# Mutating a nanobody against the bacterial lipoprotein Pal

The target is Pal, the peptidoglycan-associated lipoprotein, which helps tether the bacterial outer membrane to the cell wall. Its site is a mostly helical surface flanked by a strand and a loop.

Target sequence: MGDAFFDLDRSDIRDDAKAAVQKDADWLKRWTSTKVMIEGHCDERGTAEYNLALGERRAQAVRDYLVSLGVAAARVQTVSKGKEQPFCDDKNESCWQQNRRGHFVITAK

Starting nanobody sequence: DVQLVESGGGLVQPGGSLRLSCAASESYISGYAMAWYRQGPGEQRELVAVIVSRGGTGYADSVKGRFTISRDNAKNMVYLLMSNLRPEDTAVYYCNRFEEGPWGQGTQVTVSS

In silico complex, binder last:
Amino acid sequence: MGDAFFDLDRSDIRDDAKAAVQKDADWLKRWTSTKVMIEGHCDERGTAEYNLALGERRAQAVRDYLVSLGVAAARVQTVSKGKEQPFCDDKNESCWQQNRRGHFVITAK
Amino acid sequence: DVQLVESGGGLVQPGGSLRLSCAASESYISGYAMAWYRQGPGEQRELVAVIVSRGGTGYADSVKGRFTISRDNAKNMVYLLMSNLRPEDTAVYYCNRFEEGPWGQGTQVTVSS
Repeated sequence: MGDAFFDLDRSDIRDDAKAAVQKDADWLKRWTSTKVMIEGHCDERGTAEYNLALGERRAQAVRDYLVSLGVAAARVQTVSKGKEQPFCDDKNESCWQQNRRGHFVITAK
Repeated sequence: DVQLVESGGGLVQPGGSLRLSCAASESYISGYAMAWYRQGPGEQRELVAVIVSRGGTGYADSVKGRFTISRDNAKNMVYLLMSNLRPEDTAVYYCNRFEEGPWGQGTQVTVSS
């Protein structure tokens, strides 16, 4: 399951993320008993409350795109992690990009 | 066609409390992050509080510990409980989905003796 990455302060699905989410959707349609949680993540910049809401929008954008590709809505849940669970702690663009993602977690098999 | 109506504002003394309500059209808030914003005289609109679809909350530093945001998805309602109000909390308060417009009329909160 590949993750969907975002630009700073954006929640729209990038072209590279569309390709990743298409592969994820194909996998979910092949293994029809599975369920997924989409975690929305942000980099450290901005306030905690802003990033909590931005993370929610990112997770929902990924969920909406999955549903548009044919994945049943009941199989997809979302949660925002804001900036509270970073993947990378360095203060540079390479690290911040790693933190701006919709992260896929399989919750049922 | 979508309607958001803020209410519950008024004149209150410093240290007082108010509960703001945001009534939304059916299905408008379920599944979305909701926010309260405020705009004081001559100021830009600022984000005050956020509640995400599953109930997590976040607050601007200026209101943390004094304001509580909540939601009732079944009733299509969002609330802002404001405690220990200060004159600087005087503003028009607006409710909407996070970073969406259009804006409603808002509800005026005035904190003055």

All structures and binding effects here are computed predictions, not measurements. Numbering is sequential along each chain. Target residues carry the name Pal; all others belong to the nanobody, whose binding loops are CDR1, CDR2 and CDR3.

In the starting model, CDR1 meets Pal Glu56 and Gln60, CDR2 covers Pal Leu52, Ala53 and Glu56, and CDR3 reaches Pal Tyr50, Ala53 and Arg57. Each step mutates the best design so far and is compared with it.

## Val52 to Pro

Does Val52 to Pro cost us anything in binding to Pal?

Yes, predicted binding falls. In CDR2, Val52 rests against Pal Leu52 and Glu56, whereas the variant cannot be placed reliably. Proline's rigid backbone may distort the loop, and valine stays.

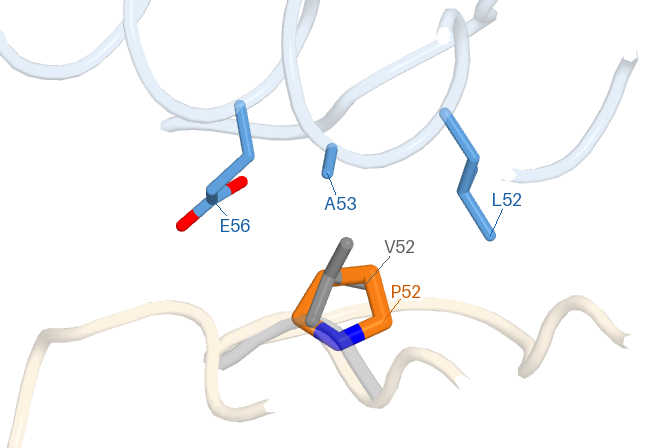
Val52 to Pro near Pal Leu52, Ala53 and Glu56, with the old side chain gray, the new orange and target residues blue. Dashes in these pictures mark polar contacts in a single prediction; the text goes by what most predictions agree on, which may be fewer bonds.

## Val52 to Leu

What would you expect Val52 to Leu to do to binding strength?

Probably weaken it, the model says. Valine's packing gives way to an uncertain arrangement, so no contacts explain the loss. The starting design remains the best so far.

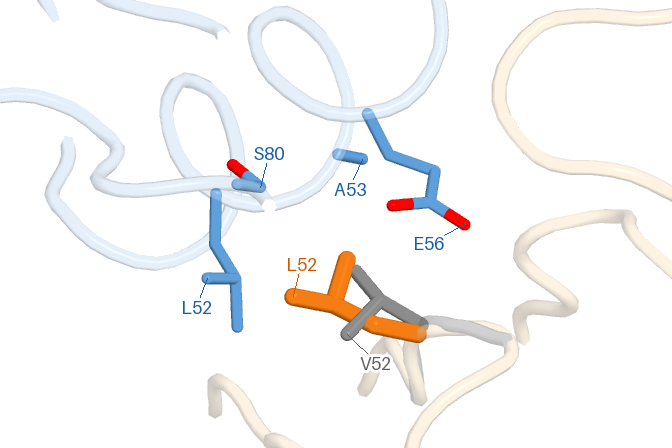
Val52 to Leu, overlaid on the earlier pose, near Pal Leu52, Ala53 and Glu56.

## Gly56 to Lys and Tyr59 to Phe

What happens to binding with Gly56 to Lys and Tyr59 to Phe, both in CDR2?

It is predicted to rise sharply. Glycine only grazes Pal Leu52, while lysine lies against it, probably using its hydrocarbon stem. Either ring at 59 hardly reaches Pal Glu49. This step cannot separate the mutations, and both are kept.

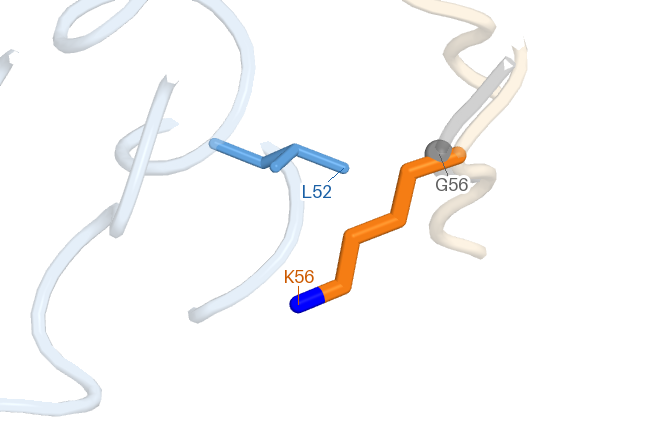
Gly56 to Lys beside Pal Leu52.

## Arg54 to Trp

In the model, does Arg54 to Trp tighten or loosen the complex?

It loosens it greatly. Both residues pack against Pal Val79 from CDR2, so the contacts leave this unexplained. The bulky double ring may fit poorly beside the strand, and arginine stays.

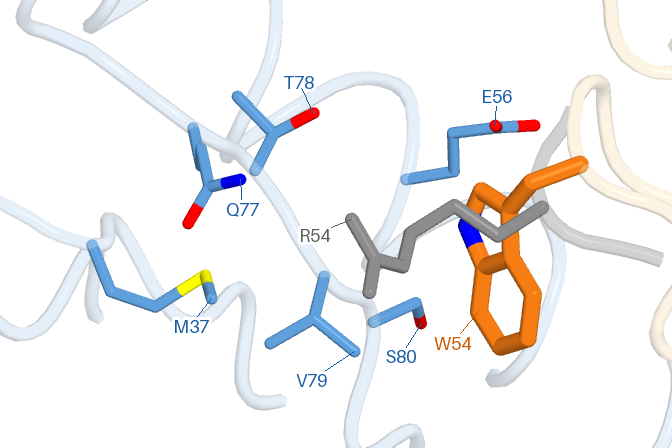
Arg54 to Trp near Pal Thr78, Val79 and Ser80.

## Arg54 to Tyr

Should Arg54 to Tyr be considered a gain-of-binding mutation?

Yes, it gains predicted binding and is kept. Tyrosine retains the contact with Pal Val79 and adds a hydrogen bond to the backbone of Pal Ser80, plausibly through its hydroxyl. The Ala33 backbone also gains a hydrogen bond to Pal Glu56.

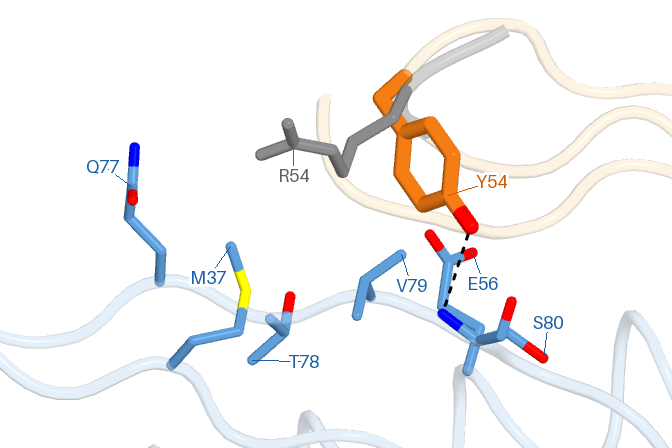
Arg54 to Tyr near Pal Glu56, Val79 and Ser80.

## Glu99 to Met

Does Glu99 to Met cost us any binding?

No, predicted binding improves, and methionine is carried forward. This CDR3 position loses its hydrogen bond to Pal Tyr50 but still packs there. An uncharged side chain may be easier to bury against that ring.

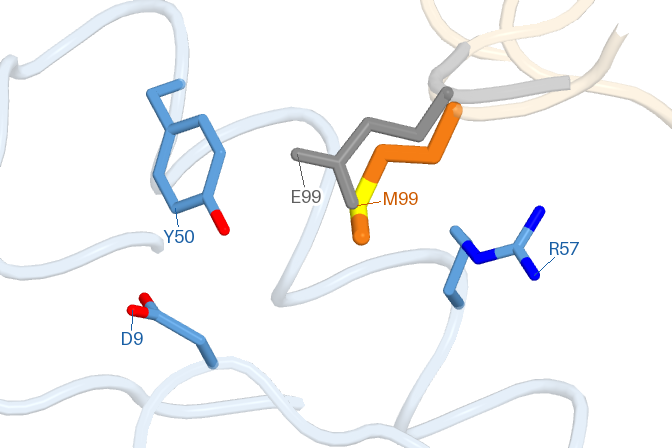
Glu99 to Met near Pal Asp9, Tyr50 and Arg57.

## Phe59 to Tyr

What would you expect Phe59 to Tyr to do to binding, if anything?

Probably nothing: the prediction is about the same, and phenylalanine stays. Both rings merely brush Pal Glu49. This reversal suggests that Lys56 supplies most of the earlier paired gain.

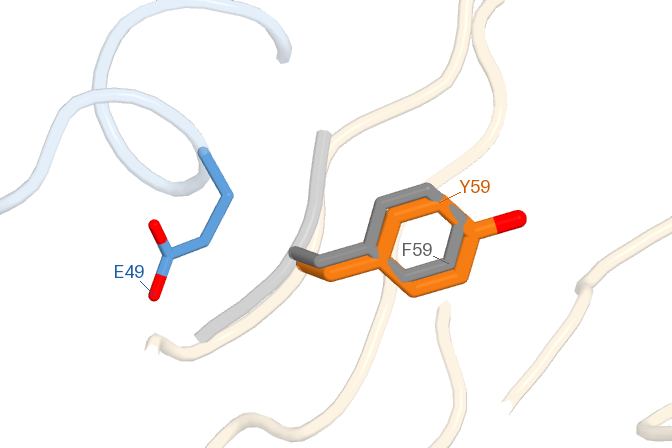
Phe59 to Tyr beside Pal Glu49.

## Gly58 to Asn and Phe98 to Arg

What happens to binding with Gly58 to Asn and Phe98 to Arg?

It drops steeply in the prediction, and neither is kept. In CDR2, Gly58 skims Pal Glu49 and Leu52; in CDR3, Phe98 nestles among Pal Tyr50, Ala53, Leu54 and Arg57. The variant has no dependable placement, and either mutation could be responsible.

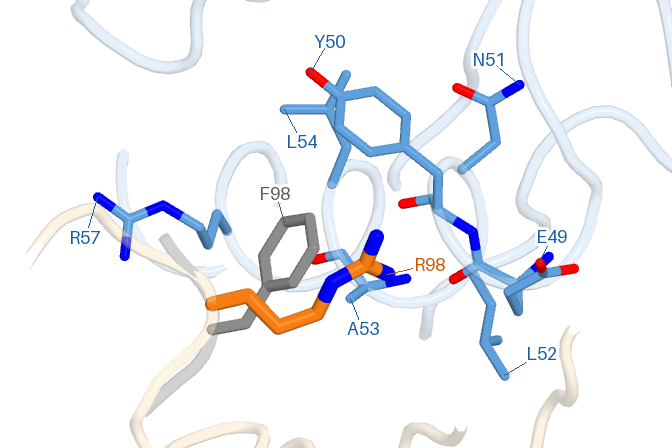
Phe98 to Arg, overlaid on the earlier pose, near Pal Tyr50, Ala53, Leu54 and Arg57.

## Phe98 to Gln

Does Phe98 to Gln tighten or loosen the modelled complex?

It loosens it greatly and is discarded. Glutamine preserves the packing and backbone hydrogen bond with Pal Arg57 but loses Pal Tyr50, Ala53 and Leu54. Met99 also leaves Pal Tyr50, and Ala33 loses its hydrogen bond. A polar amide seems a poor cover for this largely nonpolar patch.

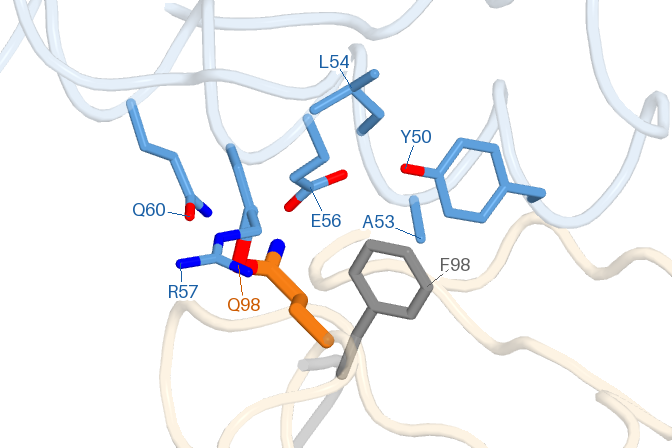
Phe98 to Gln near Pal Tyr50, Ala53, Leu54 and Arg57.

## Thr57 to Leu

Should Thr57 to Leu count as a gain-of-binding mutation?

No, it is predicted to be about neutral, so threonine stays. Either CDR2 residue scarcely meets Pal Leu52, probably leaving little surface to bury. Met99 loses its packing against Pal Tyr50 without evident cost.

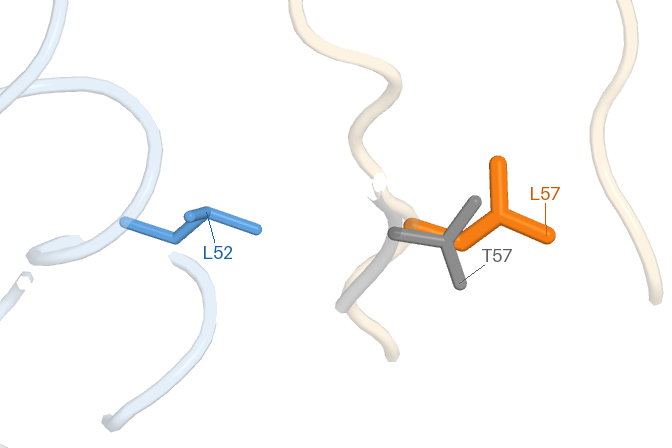
Thr57 to Leu beside Pal Leu52.

## Gly58 to Leu

Does Gly58 to Leu cost us anything in binding?

Yes, the predicted loss is large. Glycine lightly touches Pal Glu49 and Leu52, while leucine leaves the complex uncertain. There may be no room for a side chain, or the loop may need glycine's flexibility. Gly58 stays.

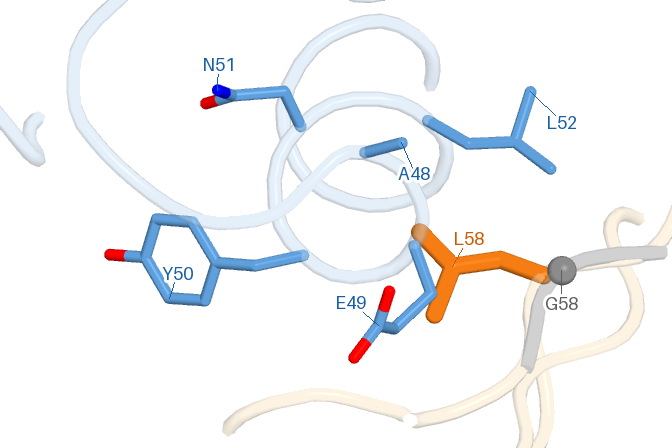
Gly58 to Leu, overlaid on the earlier pose, near Pal Glu49 and Leu52.

## Ala33 to Met

How would you expect Ala33 to Met to affect binding strength?

It is predicted to weaken it severely, so alanine stays. In CDR1, the Ala33 backbone hydrogen-bonds to Pal Glu56; with methionine, no reliable arrangement emerges. A long side chain may prevent that close approach.

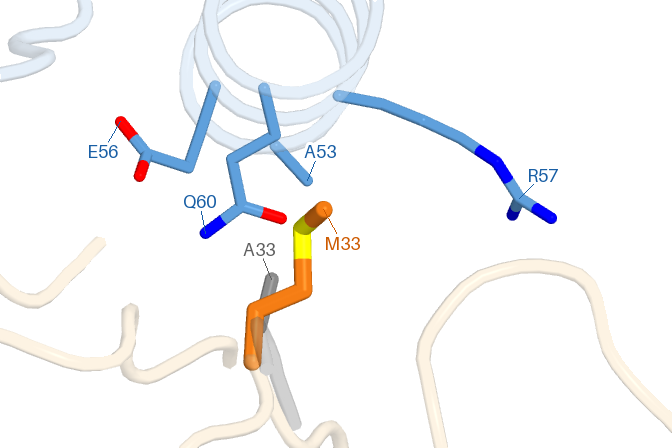
Ala33 to Met near Pal Ala53, Glu56, Arg57 and Gln60.

## Ser53 to Tyr

What happens to binding in the Ser53 to Tyr variant?

Predicted binding goes far down, and serine stays. In CDR2, Ser53 hydrogen-bonds to Pal Glu56 through both backbone and side chain. Tyrosine makes neither bond, and Ala33 loses its own. The ring probably cannot fit where the short hydroxyl does.

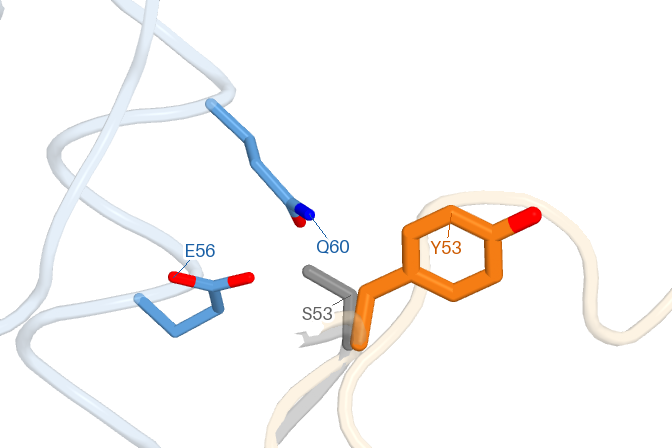
Ser53 to Tyr near Pal Glu56 and Gln60.

## Phe98 to His

In the model, does Phe98 to His tighten or loosen the complex?

It loosens it greatly and is dropped. Phenylalanine's broad contact shrinks to a faint touch on Pal Arg57, and the Ala33 hydrogen bond disappears. Histidine's ring may be too small and polar.

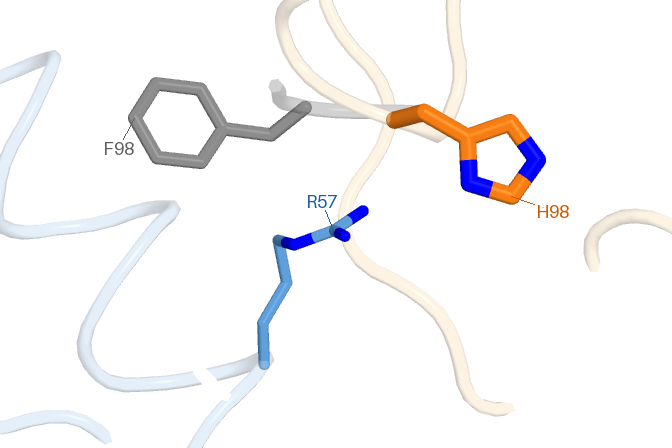
Phe98 to His beside Pal Arg57, with the old binder overlaid on the new pose.

## Phe59 to Tyr and Phe98 to Leu

Should Phe59 to Tyr with Phe98 to Leu be considered a gain-of-binding variant?

No, it loses much predicted binding, and neither is kept. Position 59 still just brushes Pal Glu49, and its mutation alone is neutral, which implicates Leu98. Yet leucine keeps phenylalanine's partners, so the contacts explain little beyond a lost Ala33 hydrogen bond. A flat ring may fill the patch better.

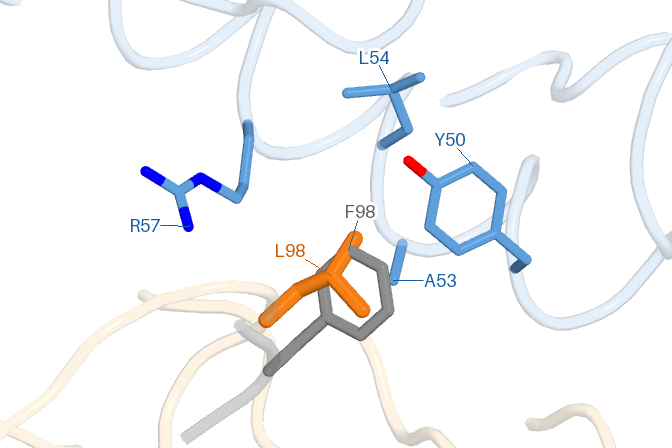
Phe98 to Leu near Pal Tyr50, Ala53, Leu54 and Arg57.

## Val52 to Leu

Does Val52 to Leu cost the best design so far any binding?

No, it gains predicted binding and is kept. Leucine holds valine's contacts with Pal Leu52 and Glu56 and also reaches Pal Ala53. The same mutation hurts the starting design, so the intervening mutations may steady the interface enough to accommodate it.

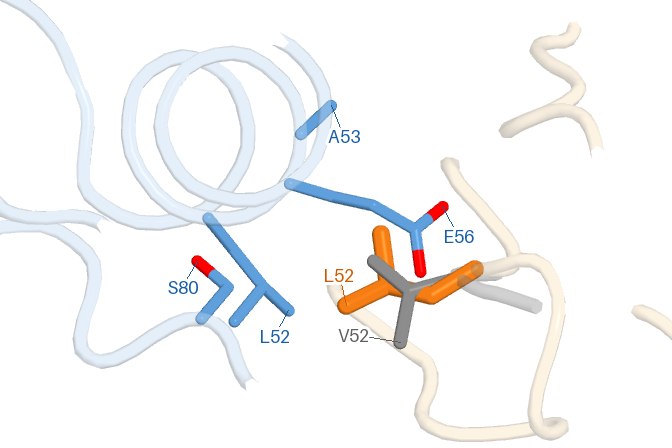
Val52 to Leu near Pal Leu52, Ala53, Glu56 and Ser80.

## Leu52 to Pro

What would you expect the nanobody's Leu52 to Pro mutation to do to binding?

Weaken it greatly, by the prediction. Packing against Pal Leu52, Ala53 and Glu56 gives way to an unreliable placement. Proline again may distort CDR2, and leucine stays.

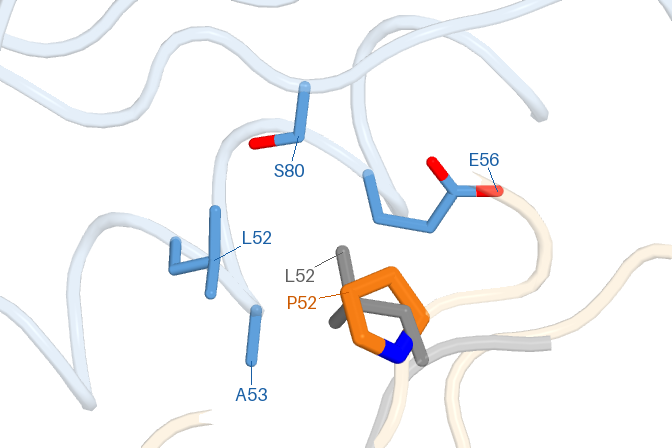
Leu52 to Pro near Pal Leu52, Ala53, Glu56 and Ser80.

## Ser53 to Met

What happens to binding in the Ser53 to Met variant?

It falls sharply in the model, so serine stays. Methionine keeps the backbone hydrogen bond and lies against Pal Glu56 and Gln60, but lacks serine's hydroxyl bond. Ala33 loses its hydrogen bond and Tyr54 leaves Pal Val79 and Ser80, suggesting that the bulk displaces the loop.

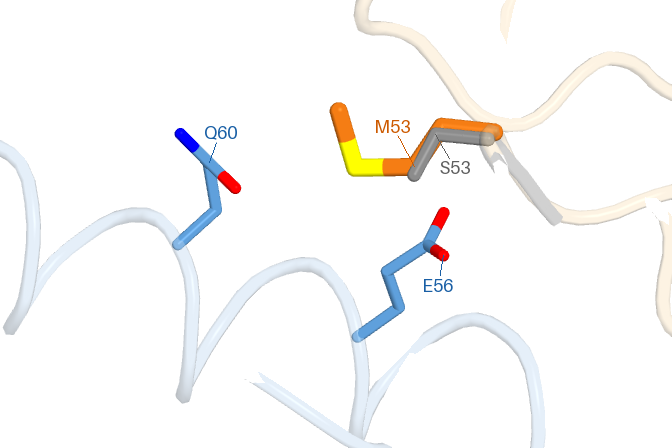
Ser53 to Met near Pal Glu56 and Gln60.

## Phe98 to Ser

Does Phe98 to Ser tighten or loosen the modelled complex?

It loosens it greatly and is discarded. Serine, apparently too small to cover the patch, only grazes Pal Ala53 and Arg57, and the nanobody's Leu52 loses Pal Ala53. A new hydrogen bond from the Ala60 backbone to Pal Glu49 does not compensate.

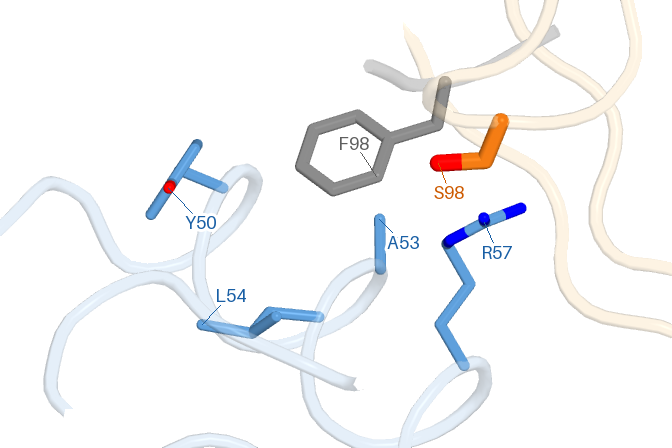
Phe98 to Ser near Pal Tyr50, Ala53, Leu54 and Arg57.

## What Pal wants from a binder

The overall best design combines Val52 to Leu, Arg54 to Tyr, Gly56 to Lys, Tyr59 to Phe and Glu99 to Met. It is predicted to bind far better than the start, with a confidently modelled interface.

Final sequence: DVQLVESGGGLVQPGGSLRLSCAASESYISGYAMAWYRQGPGEQRELVAVILSYGKTGFADSVKGRFTISRDNAKNMVYLLMSNLRPEDTAVYYCNRFMEGPWGQGTQVTVSS

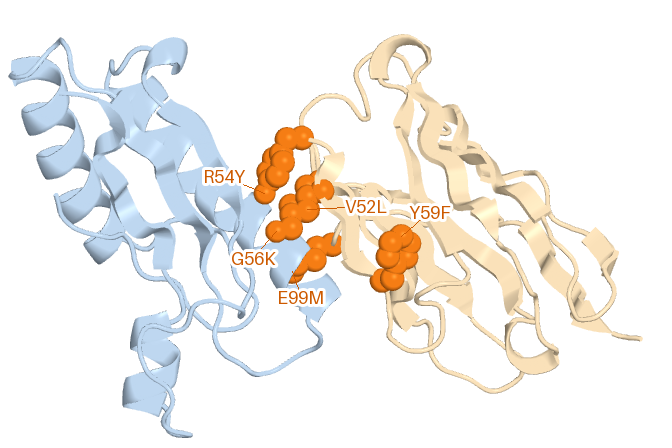
The final complex, with Pal pale blue, the nanobody pale orange and mutated side chains as orange spheres.

The predictions favor phenylalanine at 98, covering Pal Tyr50, Ala53, Leu54 and Arg57, and small residues at 33 and 53 that hydrogen-bond to Pal Glu56. The Glu100 salt bridge to Pal Arg57 and the Gly31 backbone bond to Pal Gln60 accompany this core, though neither position is tested.

Around it, they favor tyrosine at 54 against the strand, lysine at 56 over Pal Leu52, methionine at 99 against Pal Tyr50 and, with the other mutations present, leucine at 52. Positions 57 and 59 tolerate the swaps tried. The predictions argue against proline at 52, tryptophan at 54, bulk at 33, 53 or 58, and smaller or more polar replacements for Phe98.